Scientist: The target is Death on curing protein: MLDPQDVVDIHDLIVETEGGLRGDHGLGAVEGALSRVINRITYMGMNDAYEIAAMYAVAIARGHVFNDANKRTALVSALTYLATQDITLPRSPQLEDVMVDVAQGHVEHAELADIFFSLAHLGDY

The starting minibinder is: RIFKRLLEIARRFIEAGNYDEEEFRRAVEAEIRGSEEVKSEEEAERLLKMAIATWEQVRSFKN

Modelled complex:
């Protein structure tokens, strides 16, 4: 699992390398958003890596926890979590567009999880 | 915080335009090995995976 400080560190890297507004609404806001994800995993029995990654992405993208780069931070955090589970997605320009739809409420975590799964298995035949 | 230091390495590679994955991996491994914060091989592997994935994703934002 990623802790809230890991997500903040990812965000800071993105802003420092790509440009954008530094800062967030406080580590507490990030902790609050991610605690809800962790609680759902723990108490609701969620153990699917793709669903967990999608929950991270949705919580970060919709939570408005950063002044800038929320969608990019959400995506990178989700993909970083998947990497800890030995899952690597091919680079896909489509994911940036999908994250826009996530932030707008048009794509929910279950659909995002399916998208992650599909991308991870494209090379399986 | 060790993960923040690993991401500082990533920032330097990105800013230098250095996309050599093996060189990046060696730099991260050395930082992890030198850290007192990392207590187990399992945690070291987790940190390595996180740093590489984050670096690869952030460097790919060059559109």
């Amino acid at each position: 699992m990623l802790d809230p400080q890991d997500v903040v560190d990812i965000h800071d890297l993105i802003v420092e390398t790509e440009g954008g507004l530094r800062g967030d609404h406080g580590l507490g806001a990030v902790e609050g958003a991610l605690s809800r994800v962790i609680n759902r995993i723990t108490y609701m029995g969620m153990n699917d890596a793709y669903e967990i990654a999608a929950m991270y992405a949705v919580a970060i993208a919709r939570g408005h926890v950063f002044n800038d780069a929320n969608k990019r931070t959400a995506l990178v955090s989700a993909l970083t979590y998947l990497a800890t589970q030995d899952i690597t997605l091919p680079r896909s320009p489509q994911l940036e567009d999908v994250m826009v739809d996530v932030a707008q409420g048009h794509v929910e975590h279950a659909e995002l999880a399916d998208i992650f799964f599909s991308l991870a298995h494209l090379g399986d035949y | 915080r060790i993960f923040k230091r690993l991401l500082e390495i990533a920032r330097r590679f990105i800013e230098a335009g250095n996309y050599d994955e093996e060189e990046f991996r060696r730099a991260v491994e050395a930082e992890i090995r030198g850290s007192e914060e990392v207590k187990s091989e399992e945690e070291a592997e987790r940190l390595l995976k996180m740093a590489i994935a984050t670096w690869e994703q952030v460097r790919s934002f060059k559109n």

Every structure and binding effect we discuss is a computed prediction rather than a measurement.

What does R1L/R11K/I14V do to the binder?

Colleague: Predicted binding is essentially unchanged. Leucine gives up the salt bridges from binder R1 to target D6 and D9. On the binder's first helix, K11 preserves the charge pairing with target E16, and the smaller V14 still reaches target T17. The starting design remains the parent sequence.

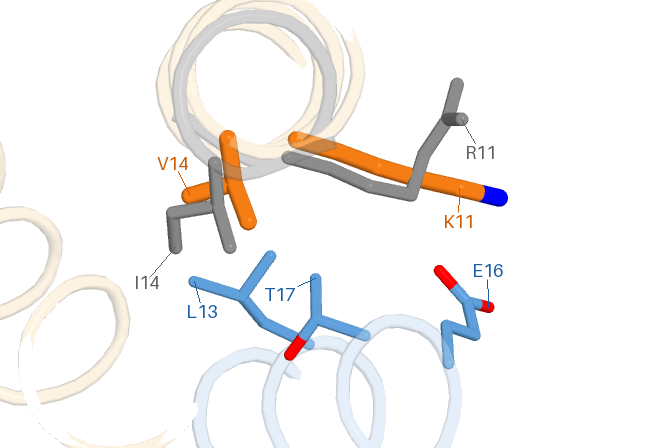
R11K/I14V near target L13, E16 and T17, with old side chains gray, new ones orange and target residues blue. In every panel, a dashed line is a polar contact in that particular model; only those that persist from model to model count as bonds in the text.

Scientist: And R11K/Q57M/F61L?

Colleague: It is expected to make little difference and is not kept. Binder K11 again pairs with target E16, while on the third helix M57 lies against target V76 and L79, as glutamine does. L61 retains target R72 and gains E96, but loses the ring's contacts with target I14, E18 and V76.

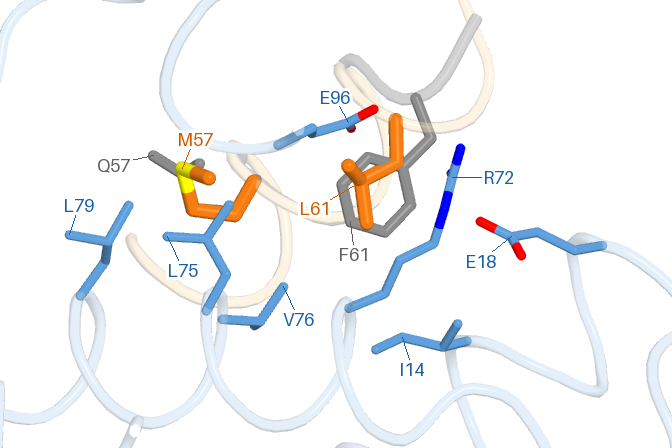
Q57M/F61L among target I14, R72, V76, L79 and E96.

Scientist: What about L7F alone?

Colleague: Predicted binding is sharply reduced. In the parent sequence, L7 on the first helix nestles against target D9, I10 and L13. Phenylalanine instead meets target I10 and V76, and the binder shifts, pulling its F3 off target D9 and I10. The ring is probably too bulky for leucine's place, so L7 stays.

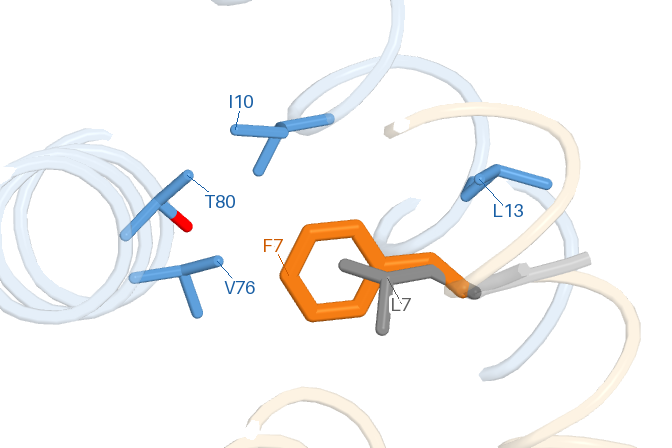
L7F near target I10, L13, V76 and T80, with the old binder overlaid on the new pose.

Scientist: How does F3I/L7V/K49G fare?

Colleague: This variant is expected to hurt binding badly. It cannot be placed reliably on the target, so only the old contacts offer clues. Binder F3 and L7, which together cover target I10, both shrink, and glycine removes the lysine that pairs with target D86. Any of these could contribute.

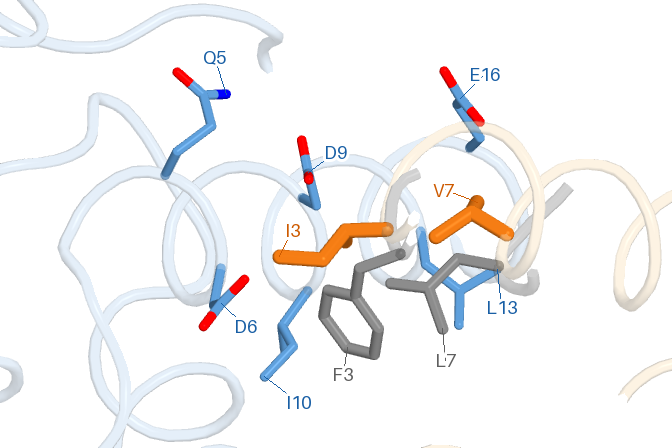
F3I/L7V overlaid on the earlier pose, beside target D6, D9, I10 and L13.

Scientist: What happens with just F3I?

Colleague: Predicted binding is reduced. The binder's phenylalanine rests against target D6, D9 and I10, whereas isoleucine only grazes the two aspartates. Binder L7 also loses target L13. This suggests that the broad ring helps seat the first helix, and the parent sequence keeps it.

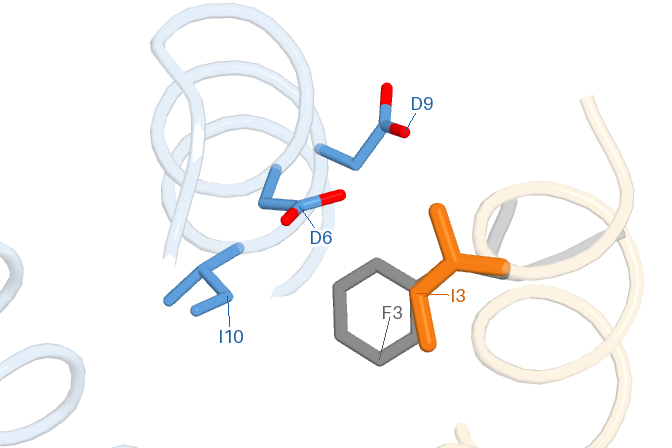
F3I beside target D6, D9 and I10.

Scientist: What about E15K/K62A/N63Q?

Colleague: It is expected to help binding, and becomes the parent sequence. The contacts do not explain why, since none of these binder positions touches the target consistently, before or after. Replacing glutamate with lysine might suit the acidic target surface facing the first helix, but no substitution can be credited individually.

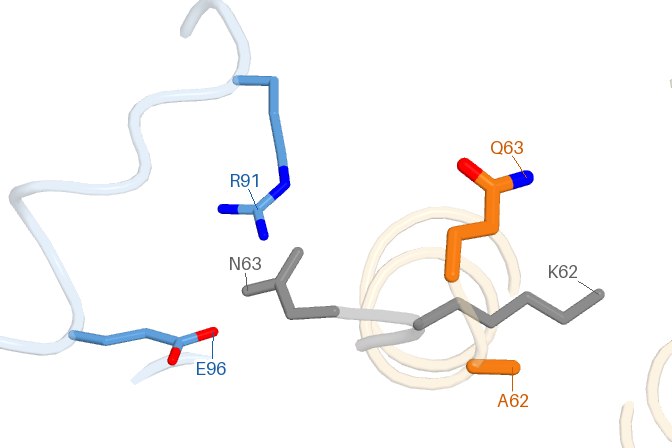
K62A/N63Q shown with target R91 and E96.

Scientist: What does A53E do on that background?

Colleague: Predicted binding stays about level. Alanine on the binder's third helix only brushes target L79, T80 and A83, and the longer glutamate settles against them. Meanwhile, binder V58 loses target V76, which may offset the gain. The substitution is not adopted here.

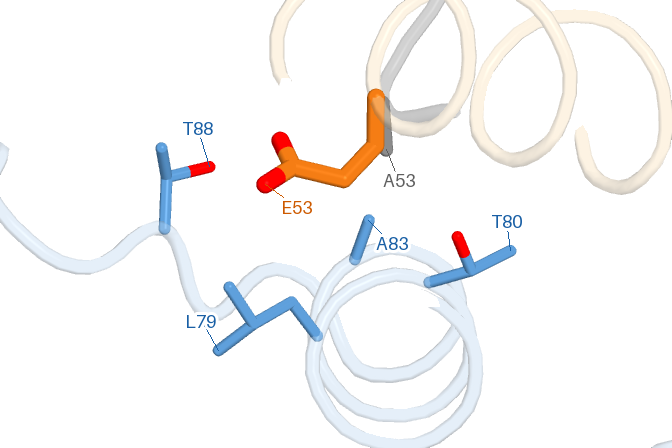
A53E beside target L79, T80, A83 and T88.

Scientist: And F3V/L7P/I14F?

Colleague: Predicted binding is greatly reduced, and no dependable arrangement of the complex emerges. Valine removes the ring covering target I10, proline probably disrupts the first helix because it lacks a backbone amide hydrogen, and phenylalanine adds bulk beside target T17. Their effects cannot be separated, and all are dropped.

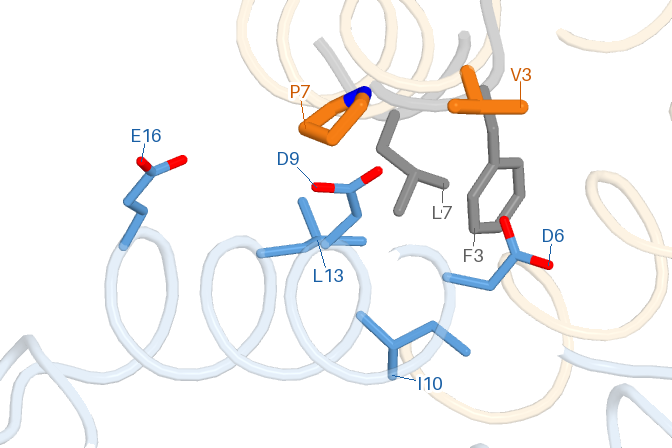
F3V/L7P overlaid on the earlier pose, near target D6, D9, I10 and L13.

Scientist: How about L7M/K15N/T54V?

Colleague: Predicted binding is roughly unchanged, so the parent sequence stands. Binder M7 keeps target D9 but loses I10 and L13, while binder N15 skims target T17. Valine resembles threonine in shape but has no hydroxyl, so binder V54 forfeits the hydrogen bond to target T80 while fitting against I10, V76 and T80. That packing may compensate for the losses.

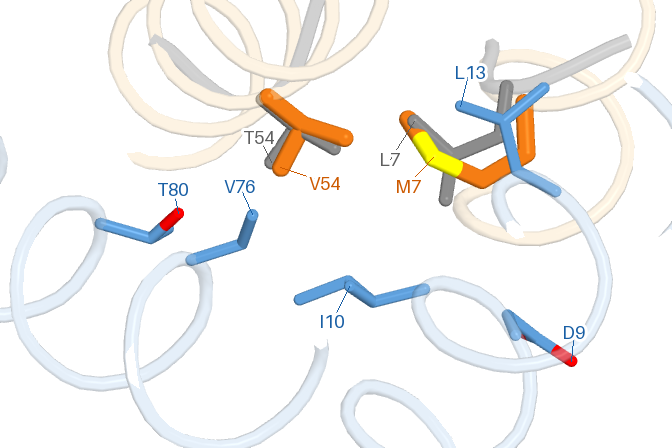
L7M/T54V among target D9, I10, L13, V76 and T80.

Scientist: What comes of R11G/A53E/E56R?

Colleague: Predicted binding is improved, and all three substitutions carry forward. Glycine surrenders the arginine's packing against target L13 and E16, but binder K15 now forms a salt bridge with that glutamate, perhaps using the vacated space. Binder E53 lies against target T80 and A83, binder R56 just reaches target T88, and binder T54 gains target V76. Since A53E alone changes little, the benefit seems to need at least one of its companions.

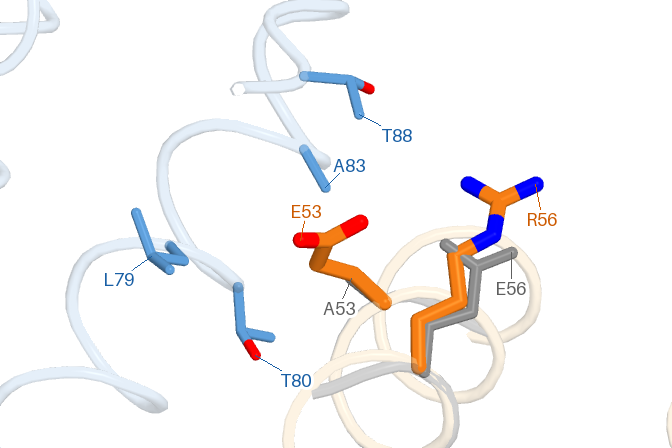
A53E/E56R beside target L79, T80, A83 and T88.

Scientist: And R1S?

Colleague: This substitution is expected to help binding and joins the parent sequence. At the binder's amino terminus, arginine touches target Q5 and pairs with D6, whereas serine hydrogen-bonds to target D9. A short polar side chain may cost less to hold in place than a long, flexible one, and exposed salt bridges often contribute little.

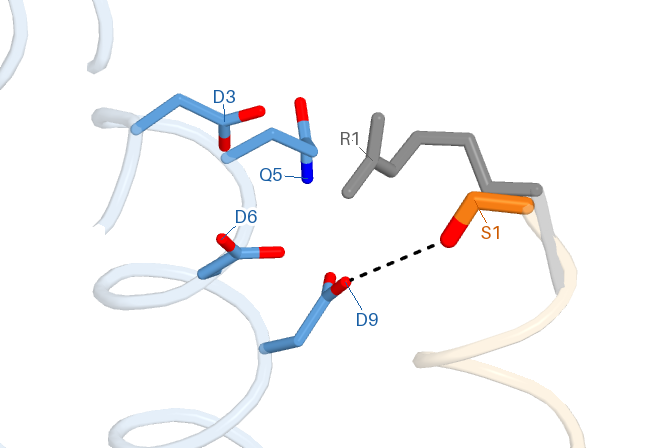
R1S near target D3, Q5, D6 and D9.

Scientist: What does L7N/E53N/T54L do?

Colleague: It is expected to hurt binding and is set aside. Binder N7 hydrogen-bonds to the backbone of target D9 but leaves I10. Binder N53 keeps target A83 while losing L79 and T80, and binder L54 gains target L13 but gives up V76 and the hydrogen bond to T80. The new polar contacts apparently cannot replace the lost packing.

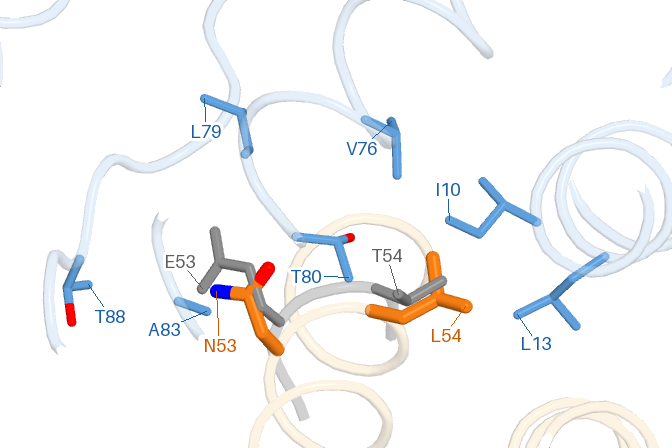
E53N/T54L among target I10, L13, V76, L79, T80 and A83.

Scientist: How does I52L/W55F/Q57M compare?

Colleague: There is no appreciable change in predicted binding, and the parent sequence stays. Binder positions 52 and 55 make no lasting target contact in either form. M57 adds target L75 to V76 and L79, but binder T54 loses target I10, binder V58 loses target I14, and the S1 hydrogen bond disappears.

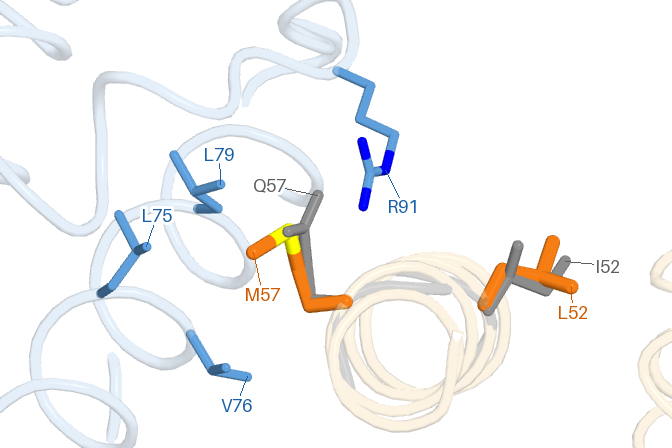
I52L/Q57M shown with target L75, V76, L79 and R91.

Scientist: What about S1R/F3I/F61S?

Colleague: Predicted binding is strongly reduced, so none is kept. Binder R1 forms salt bridges with target D3, D6 and D9, yet I3 makes only glancing contact. Binder S61 hydrogen-bonds to target R72 but abandons the hydrophobic target residues I14 and V76. Losing both rings plausibly loosens both helices, although the share due to F61S is unknown, since the other two changes are already disfavored individually.

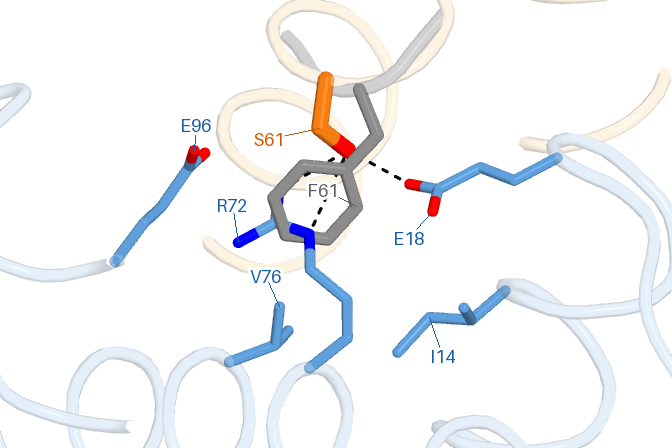
F61S among target I14, E18, R72, V76 and E96.

Scientist: And K49R/M50H/E53D?

Colleague: These are expected to hurt binding severely, and with no trustworthy placement, the cause is uncertain. In the parent sequence, which stays, K49 pairs with target D86, M50 fits among target L2, D6, T80 and T84, and E53 lies along target L79, T80 and A83. Arginine and aspartate preserve charge, so altered shape or histidine's polarity may be responsible.

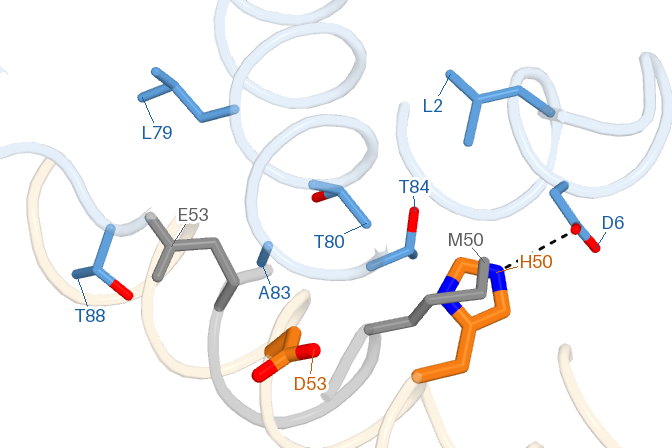
M50H/E53D overlaid on the earlier pose, near target L2, D6, T80, A83 and T84.

Scientist: What does M50T do by itself?

Colleague: Predicted binding is reduced. Threonine retains only target T84, losing L2, D6 and T80, and binder R46 loses its hydrogen bond to the backbone of target M1. Methionine's long, flexible side chain seems to span a gap that a short, branched one cannot, so M50 stays.

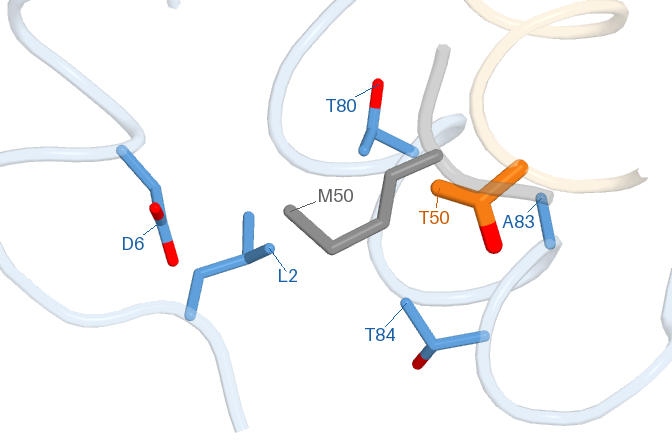
M50T among target L2, D6, T80, A83 and T84.

Scientist: Which design comes out best overall?

Colleague: The one carrying R1S/R11G/E15K/A53E/E56R/K62A/N63Q. Its predicted binding is greatly improved over the start, and its interface is modelled with confidence.

Its sequence is: SIFKRLLEIAGRFIKAGNYDEEEFRRAVEAEIRGSEEVKSEEEAERLLKMAIETWRQVRSFAQ

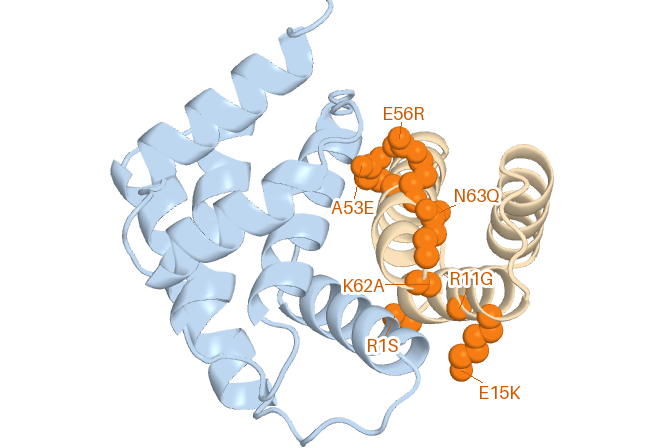
The final complex, with the target pale blue, the binder pale orange and side chains that differ from the start as orange spheres.

Scientist: So what does this target want from a binder?

Colleague: The predictions favor a well-fitted hydrophobic face across two binder helices. On the first, that means aromatic F3 and a medium-sized nonpolar residue such as L7, together covering target D6, D9, I10 and L13. On the third, it means the long M50 reaching between target L2 and T80, with binder T54, V58 and F61 around target V76. Valine at 54, methionine at 57 and leucine at 61 appear tolerated in the combinations tried.

Around that face, the favored design has a small polar S1 for target D9, positive K15 and K49 for target E16 and D86, and E53 reaching toward target A83, though only serine's benefit is isolated. The predictions argue against a ring at binder position 7, shorter branched side chains at 3 or 50, and probably proline within the first helix. They also suggest that extra salt bridges or hydrogen bonds are a poor trade for central packing.